Mutating a minibinder against a cyclic-phosphate processing Receiver domain-containing protein

The target is a cyclic-phosphate processing Receiver domain-containing protein.

Target sequence: MKMAREYKIWVDDERPKPDDSWTPMKNSTVAILLLKALKRRGLVPRAISLDHDLGGDDTARAVVLWMCENEFWPTEVYVHTANPVGRDWLVGMVDRYGPGVTR

Starting binder, the first template: DWKQEARKFATVEEGRAYVIRSRKAWPIALKMAVAAIRANKNRSEEQKAELIRMVTEEKHQDMRELALLFEEVKRNVARRQ

Co-folded model of the target and the binder:
């Protein structure tokens, strides 16, 4: 029997993960490190959920750009930010270049 | 791919700043990743150890490639002359 690896990635610097199935990544550098490691092993994460603002000048835009450039997307992409401009940017990129935002 | 990343820098100074920031940031990012993975209650100790090894190897590879990246930035800038 083939074992599935279900990695769910919560990208947020302040808001706690919604439950224990998520692995929290508090900045873009850490999120990208994890995604790179998974890509090298051919392991597609089940989900990523993105806040836009990650403290200071850091945003999830860097994470989305990395996913676009590397053509590597979790099966499901969620956006949970309250920032409306950031939400529009993230959703637009995921819809255009990725799997579309999961509702 | 460090060659592809090197293309993002328009000047040598931008490339140098990236290398300096990365040397500071990546060890911290690895520490944060390890802590988050260890705290995940939905994973076995074997799954956690495997993912920790994977992110550790990735960070080490990135660190080794920084010098190559910076040399490529210098070459790219020279070609744009």
């Amino acid at each position: 029997m083939k074992m599935a690896r279900e990695y769910k990635i919560w990208v947020d610097d302040e808001r706690p993960k919604p439950d224990d199935s998520w692995t929290p990544m508090k900045n873009s550098t850490v999120a990208i490190l994890l995604l790179k490691a998974l890509k090298r092993r051919g392991l597609v994460p089940r989900a990523i959920s993105l806040d836009h603002d990650l403290g200071g000048d850091d945003t999830a835009r860097a994470v989305v750009l990395w996913m676009c450039e590397n053509e590597f997307w979790p099966t499901e992409v969620y956006v949970h930010t309250a920032n409306p401009v950031g939400r529009d940017w993230l959703v637009g990129m995921v819809d255009r270049y990725g799997p579309g935002v999961t509702r | 791919d460090w060659k592809q990343e090197a293309r993002k820098f328009a000047t040598v100074e931008e490339g140098r700043a990236y290398v300096i920031r990365s040397r500071k940031a990546w060890p911290i990012a690895l520490k944060m990743a390890v802590a988050a993975i260890r705290a995940n209650k939905n994973r076995s100790e074997e799954q956690k150890a495997e993912l920790i090894r994977m992110v550790t190897e990735e960070k080490h590879q990135d660190m080794r490639e920084l010098a190559l990246l910076f040399e490529e930035v210098k070459r790219n800038v020279a070609r744009r002359q």

Every structure and every effect on binding described here is predicted by computation, not measured.

1. A29K+E50Q is predicted to be strongly deleterious. In helix 2 of the binder, Ala29 rests against the target's Thr29 and Val30, whereas lysine leaves Val30 and lies along Thr29 and Leu33. In helix 3, Gln50 loses the salt bridge that Glu50 makes with target Arg41. Several other contacts shift, suggesting that a long, charged side chain unseats helix 2, though the lost ion pair may also contribute. The starting binder remains the template.

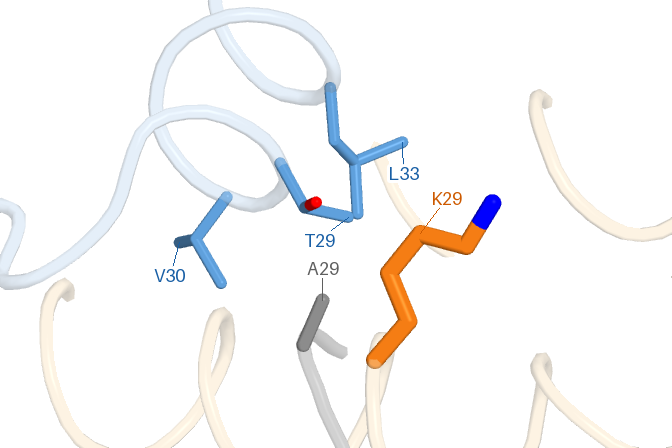
A29K beside target Thr29, Val30 and Leu33, with the old side chain gray, the new one orange and target residues blue. The close-ups each come from a single predicted structure, whose polar contacts are dashed; the text counts only contacts that most of the models share.

2. A39D+N40K is predicted to stabilize the complex. In the binder's loop after helix 2, Asn40 hydrogen-bonds to target Thr23, while Lys40 reaches the backbone of target Asp20, Ser21 and Trp22. Asp39 only grazes target Lys17 and Asp20, and the binder's Lys41 and Asn42 gain backbone hydrogen bonds to Asp20. A better-anchored loop may explain the gain, although neither mutation is tested alone. This mutant becomes the template.

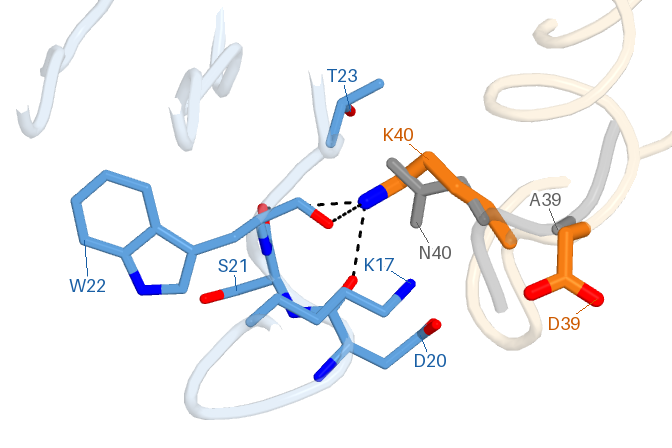
A39D+N40K with target Lys17, Asp20, Ser21, Trp22 and Thr23.

3. K8H+M54E is predicted to destabilize the complex severely, and the mutant cannot be placed reliably on the target. In the template, Lys8 of helix 1 pairs with target Glu69, and Met54 of helix 3 nestles among target Ala37, Leu38, Arg41 and Leu43. Histidine is mostly uncharged and a poor substitute in a salt bridge, while glutamate would bring a charge into a largely nonpolar patch. Either could be responsible.

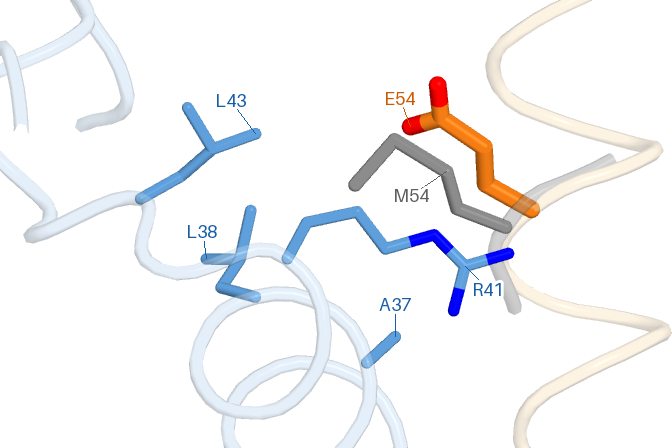
M54E laid onto the template's pose, near target Ala37, Leu38, Arg41 and Leu43.

4. For K40L+E58L, the prediction is strongly deleterious, with no dependable model of the complex. Leucine cannot make the side-chain hydrogen bonds of binder Lys40. Nor can it fully replace Glu58 of helix 3, which lies across target Leu33, Lys36 and Ala37 and forms a salt bridge with Arg40. Polar interactions are removed at both sites, so this mutant alone cannot show which matters more.

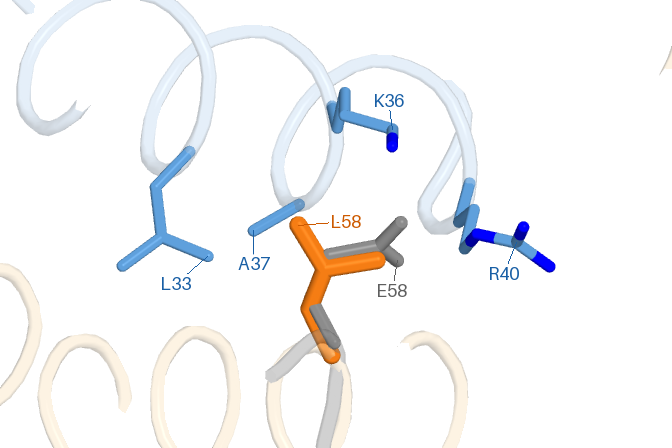
E58L with target Leu33, Lys36, Ala37 and Arg40.

5. A25Y+D62Y is predicted to be highly destabilizing and leaves the binding mode uncertain. The template's Ala25, in helix 2, just brushes target Thr29, and its Asp62, in helix 3, forms a salt bridge with target Lys36. A tyrosine ring may not fit in place of the small alanine, and the second tyrosine removes a charge pair. Neither mutation is kept.

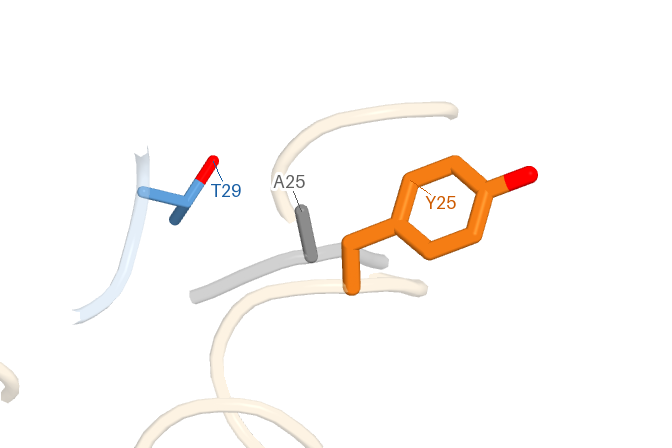
A25Y next to target Thr29.

6. A large destabilization is predicted for A36N+L51I, which has no trustworthy bound structure. In the template, binder Ala36 sits against target Pro24, and Leu51 of helix 3 contacts target Tyr7 and Leu34. Asparagine adds bulk and polarity to a close nonpolar contact. Isoleucine matches leucine in size but branches nearer the backbone, so even this conservative exchange could disturb the fit.

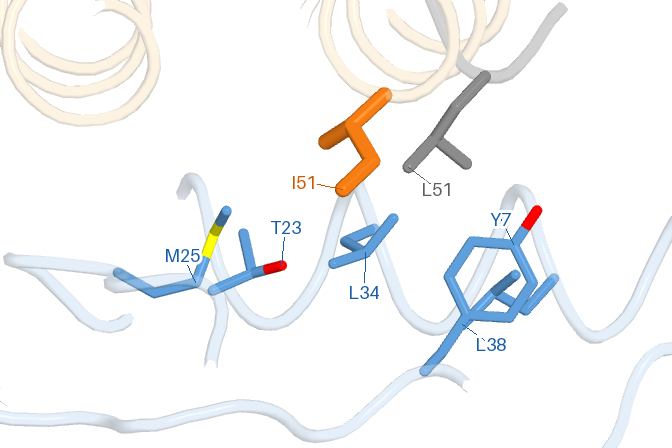
L51I among target Tyr7, Thr23, Met25, Leu34 and Leu38.

7. K40L+D62E is predicted to be beneficial and becomes the template. Binder Leu40 gives up lysine's hydrogen bonds and leans on target Thr23. Glu62 keeps the salt bridge to target Lys36, and its longer side chain also lies against that lysine. The loop loses backbone hydrogen bonds to target Asp20, but in helix 2, Trp26 gains contact with target Thr29 and Leu33, and Met32 with Val30. Since K40L is accommodated here, E58L becomes the likelier cause of the loss in mutant 4.

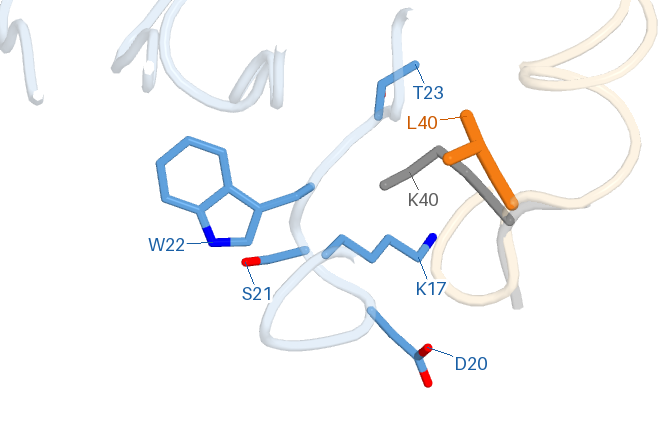
K40L with target Lys17, Asp20, Ser21, Trp22 and Thr23.

8. E62I+A67P is predicted to stabilize the complex further. Binder Ile62 gives up the salt bridge but still touches target Lys36, presumably along the hydrocarbon part of the lysine, and binder Trp26 now reaches target Ile32 as well. A negative charge at position 62 thus appears dispensable. Position 67, in helix 3, has no lasting target contact as either residue, and because proline usually disrupts helices, any contribution from it is unexplained. Both mutations pass into the template.

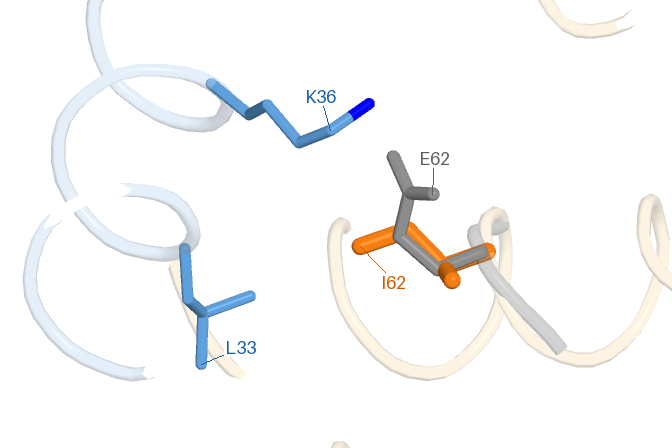
E62I beside target Leu33 and Lys36.

9. The predicted effect of Q47R+L51S is neutral. In helix 3, Arg47 forms a salt bridge with target Glu6 where glutamine has no persistent partner. Ser51 exchanges leucine's nonpolar contact with target Tyr7 for a hydrogen bond, and binder Val55 loses touch with target Leu33. The new polar interactions may simply offset the lost packing, and the template is unchanged.

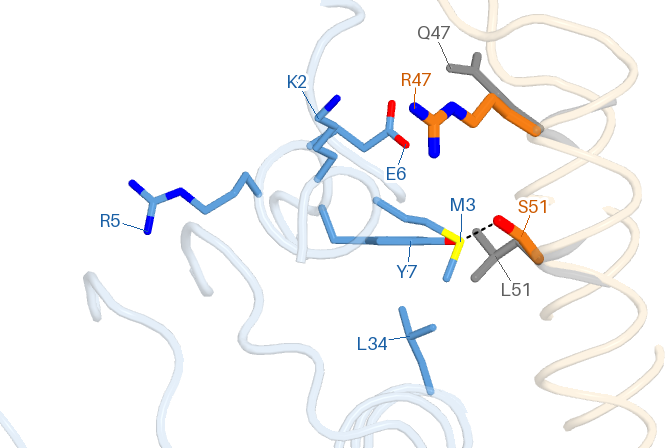
Q47R+L51S with target Lys2, Met3, Arg5, Glu6, Tyr7 and Leu34.

10. R43Q+V55F is predicted to be deleterious. The binder's loop residue Arg43 hydrogen-bonds to the backbone of target Glu6, whereas glutamine merely skims Met3. In helix 3, Phe55 keeps valine's contacts with target Leu33 and Leu34 and adds Met25, but binder Leu30 parts from Leu33. The cost could come from the lost loop anchor, from crowding by the ring, or from both.

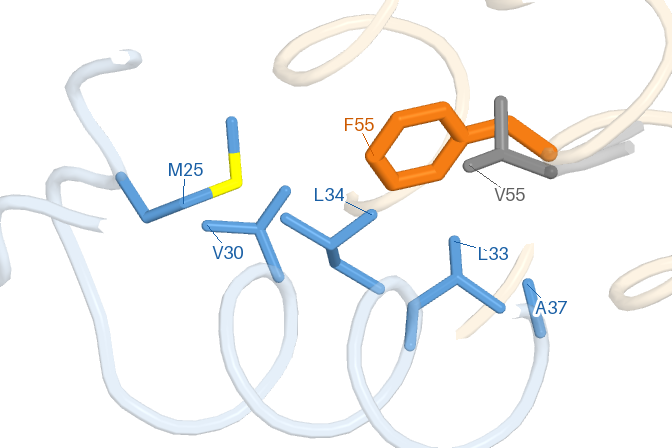
V55F among target Met25, Val30, Leu33, Leu34 and Ala37.

11. W26Y+Q47A is predicted to be neutral and is not carried forward. Binder Trp26 spans target Thr29, Ile32, Leu33 and Lys36, while the smaller tyrosine covers only Thr29 and Leu33. That part of the aromatic contact may be sufficient. Neither glutamine nor alanine at binder position 47 engages the target steadily, so little is at stake there.

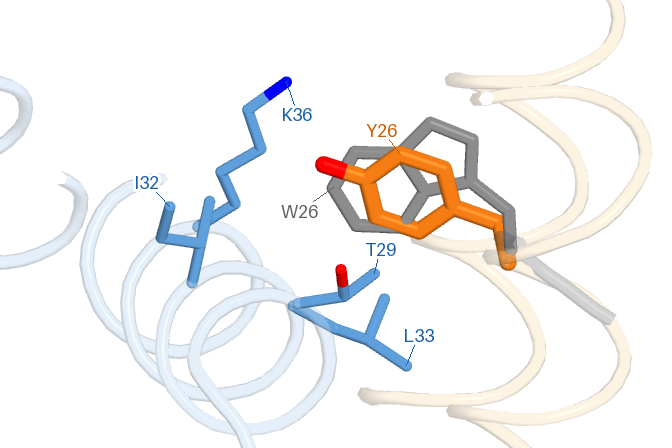
W26Y against target Thr29, Ile32, Leu33 and Lys36.

12. With Q4R+W26Y, predicted stability is essentially unchanged, and the template stays. In helix 1, Gln4 lightly touches target Glu69, and its replacement, arginine, hydrogen-bonds to Asn70. Binder Tyr26 again retains target Thr29 and Leu33 while releasing Ile32 and Lys36. The same result with a different partner mutation supports the idea that either ring serves at position 26.

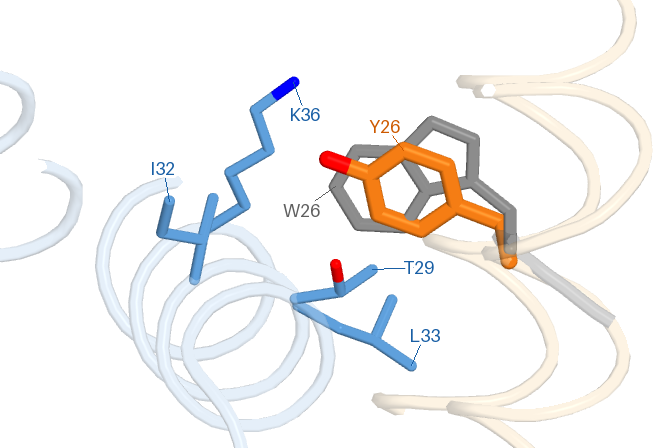
W26Y with target Thr29, Ile32, Leu33 and Lys36.

13. A33Y+V55Y is predicted to destabilize the complex greatly, and no convincing bound arrangement emerges. In the template, Ala33 of helix 2 is in faint contact with target Met25, Val30 and Leu33, and Val55 meets target Leu33 and Leu34 from helix 3. Both tyrosines would therefore point toward the same patch, probably overfilling it. This agrees with the possible crowding in mutant 10, although neither mutant isolates position 55.

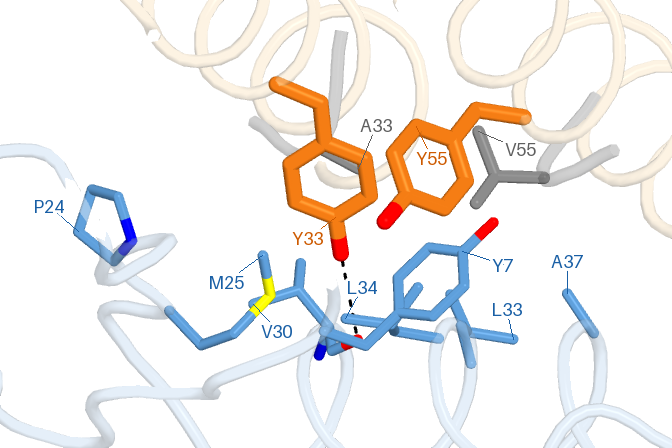
A33Y+V55Y with target residues including Met25, Val30, Leu33 and Leu34.

14. W26Y+L40M is predicted to be neutral. Binder Tyr26 shows the same reduced footprint on target Thr29 and Leu33, and Met40 takes over leucine's contact with target Thr23. Nearby, binder Asn42 loses its hydrogen bond to the backbone of target Asp20 without an evident net cost. Methionine seems a fair substitute of similar size and character, but the template keeps Trp26 and Leu40.

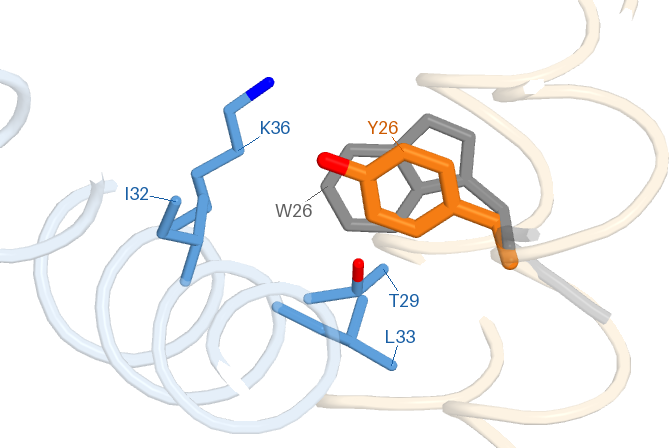
W26Y alongside target Thr29, Ile32, Leu33 and Lys36.

15. M54A+E58Q is predicted to leave stability about the same, so the template stands. Binder Ala54 touches only target Arg41, giving up Ala37, Leu38 and Leu43. Gln58 still lies across target Leu33, Lys36 and Ala37 but lacks the salt bridge to Arg40. Neither methionine's bulk nor glutamate's charge appears essential, despite their prominent contacts. If position 54 causes the loss in mutant 3, the added charge is a likelier reason than the missing methionine.

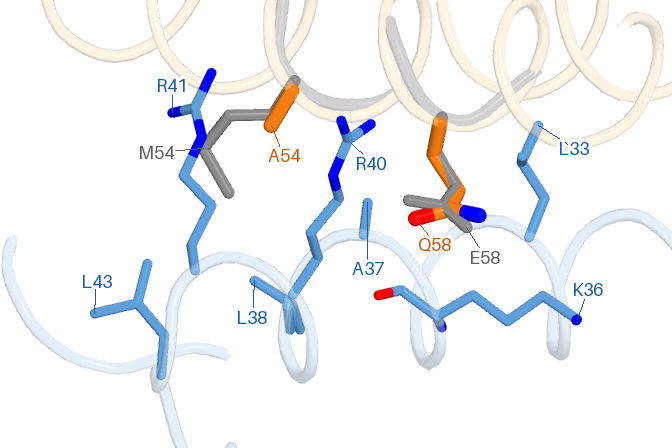
M54A+E58Q with target Leu33, Lys36, Ala37, Leu38, Arg40, Arg41 and Leu43.

16. A neutral effect is predicted for L40E+I62Y, and neither mutation is adopted. Binder Glu40 stays against target Thr23 and adds a hydrogen bond to it. Tyr62 makes only glancing contact with target Lys36, which now pairs with binder Glu58, perhaps compensating for the loss of isoleucine's packing. Tolerance of Tyr62 here points toward A25Y as the problem in mutant 5, though the templates differ.

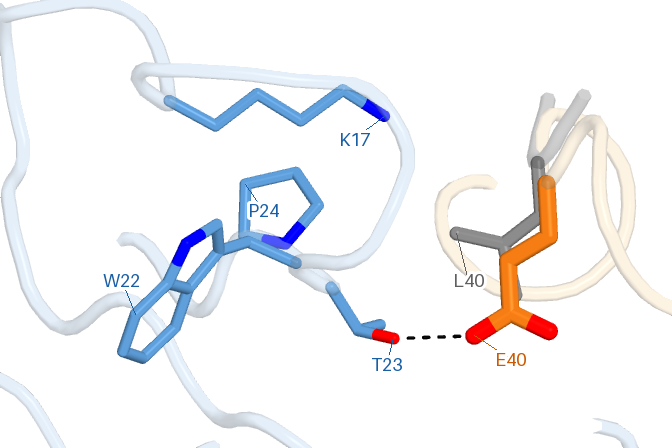
L40E near target Lys17, Trp22, Thr23 and Pro24.

17. L40F+E58L is predicted to be strongly deleterious. Binder Phe40 extends beyond target Thr23 to Tyr7 and Leu34, while Leu58 keeps glutamate's neighbors but meets target Arg40 without a salt bridge. The binder's Trp26, Met32 and Val55 lose contact with target Ile32, Asn27 and Leu34, respectively. Both mutants containing E58L fare very poorly, whereas glutamine is tolerated, suggesting that a side chain near target Lys36 and Arg40 needs a polar tip. The phenylalanine may add to the damage.

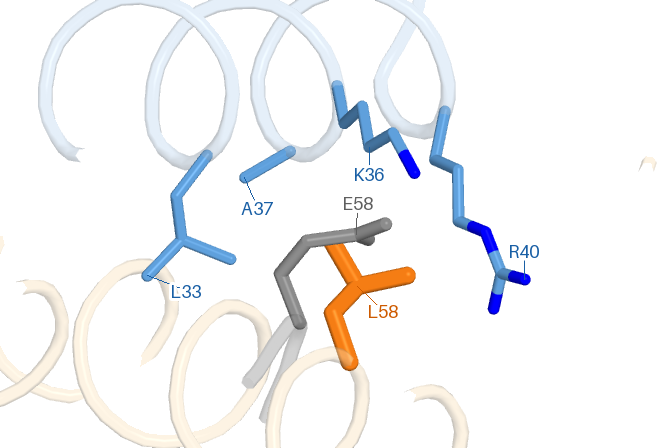
E58L beside target Leu33, Lys36, Ala37 and Arg40.

18. W26Y+I62V is predicted to be neutral and leaves the template as it is. Binder Val62 preserves isoleucine's contact with target Lys36, and Tyr26 once more covers target Thr29 and Leu33 without reaching Ile32 or Lys36. Both positions appear to accept a somewhat smaller side chain of the same kind.

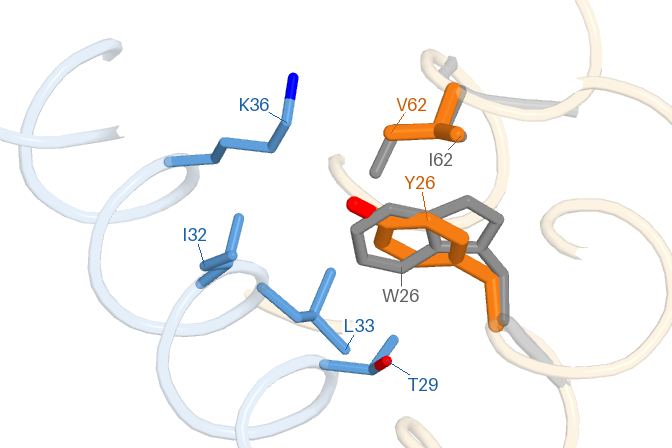
W26Y+I62V with target Thr29, Ile32, Leu33 and Lys36.

The best design overall is mutant 8, which differs from the start by A39D+N40L+D62I+A67P. Its predicted complex is far more favorable than that of the starting binder, and its interface is modelled with confidence.

Final sequence: DWKQEARKFATVEEGRAYVIRSRKAWPIALKMAVAAIRDLKNRSEEQKAELIRMVTEEKHQIMRELPLLFEEVKRNVARRQ

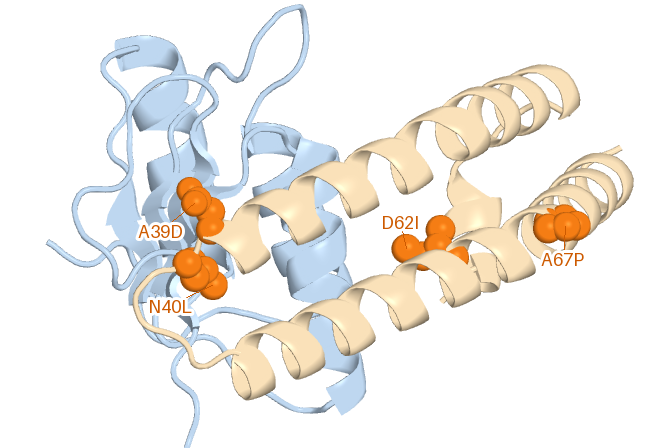
The whole final complex, with the target pale blue, the binder pale orange and the side chains of A39D+N40L+D62I+A67P as orange spheres.

The predictions favor a binder whose helices 2 and 3 cover the target's helical surface from Thr29 to Arg41 with mostly nonpolar side chains. On the binder, this means tryptophan or tyrosine at position 26, aliphatic residues such as Leu30, Met32 and Val55, and probably small residues at 25, 29, 33 and 36. Leu51 and Met54 extend the packing, although mutants carrying Ser51 or Ala54 are predicted to be neutral. Facing the target's Lys36 and Arg40, binder position 58 appears to need a polar residue, glutamate or glutamine, while position 62 does well with isoleucine or valine and needs no charge.

In the binder's loop, leucine, methionine or glutamate at position 40 can lie against target Thr23. Binder Arg43, which holds the backbone of target Glu6, and binder Lys8, which pairs with target Glu69, seem worth retaining. The predictions argue against leucine at binder position 58, a negative charge at 54, aromatic rings at 55 and enlargement of the interface alanines of helix 2, with the caution that each of these lessons is inferred from mutations made in pairs.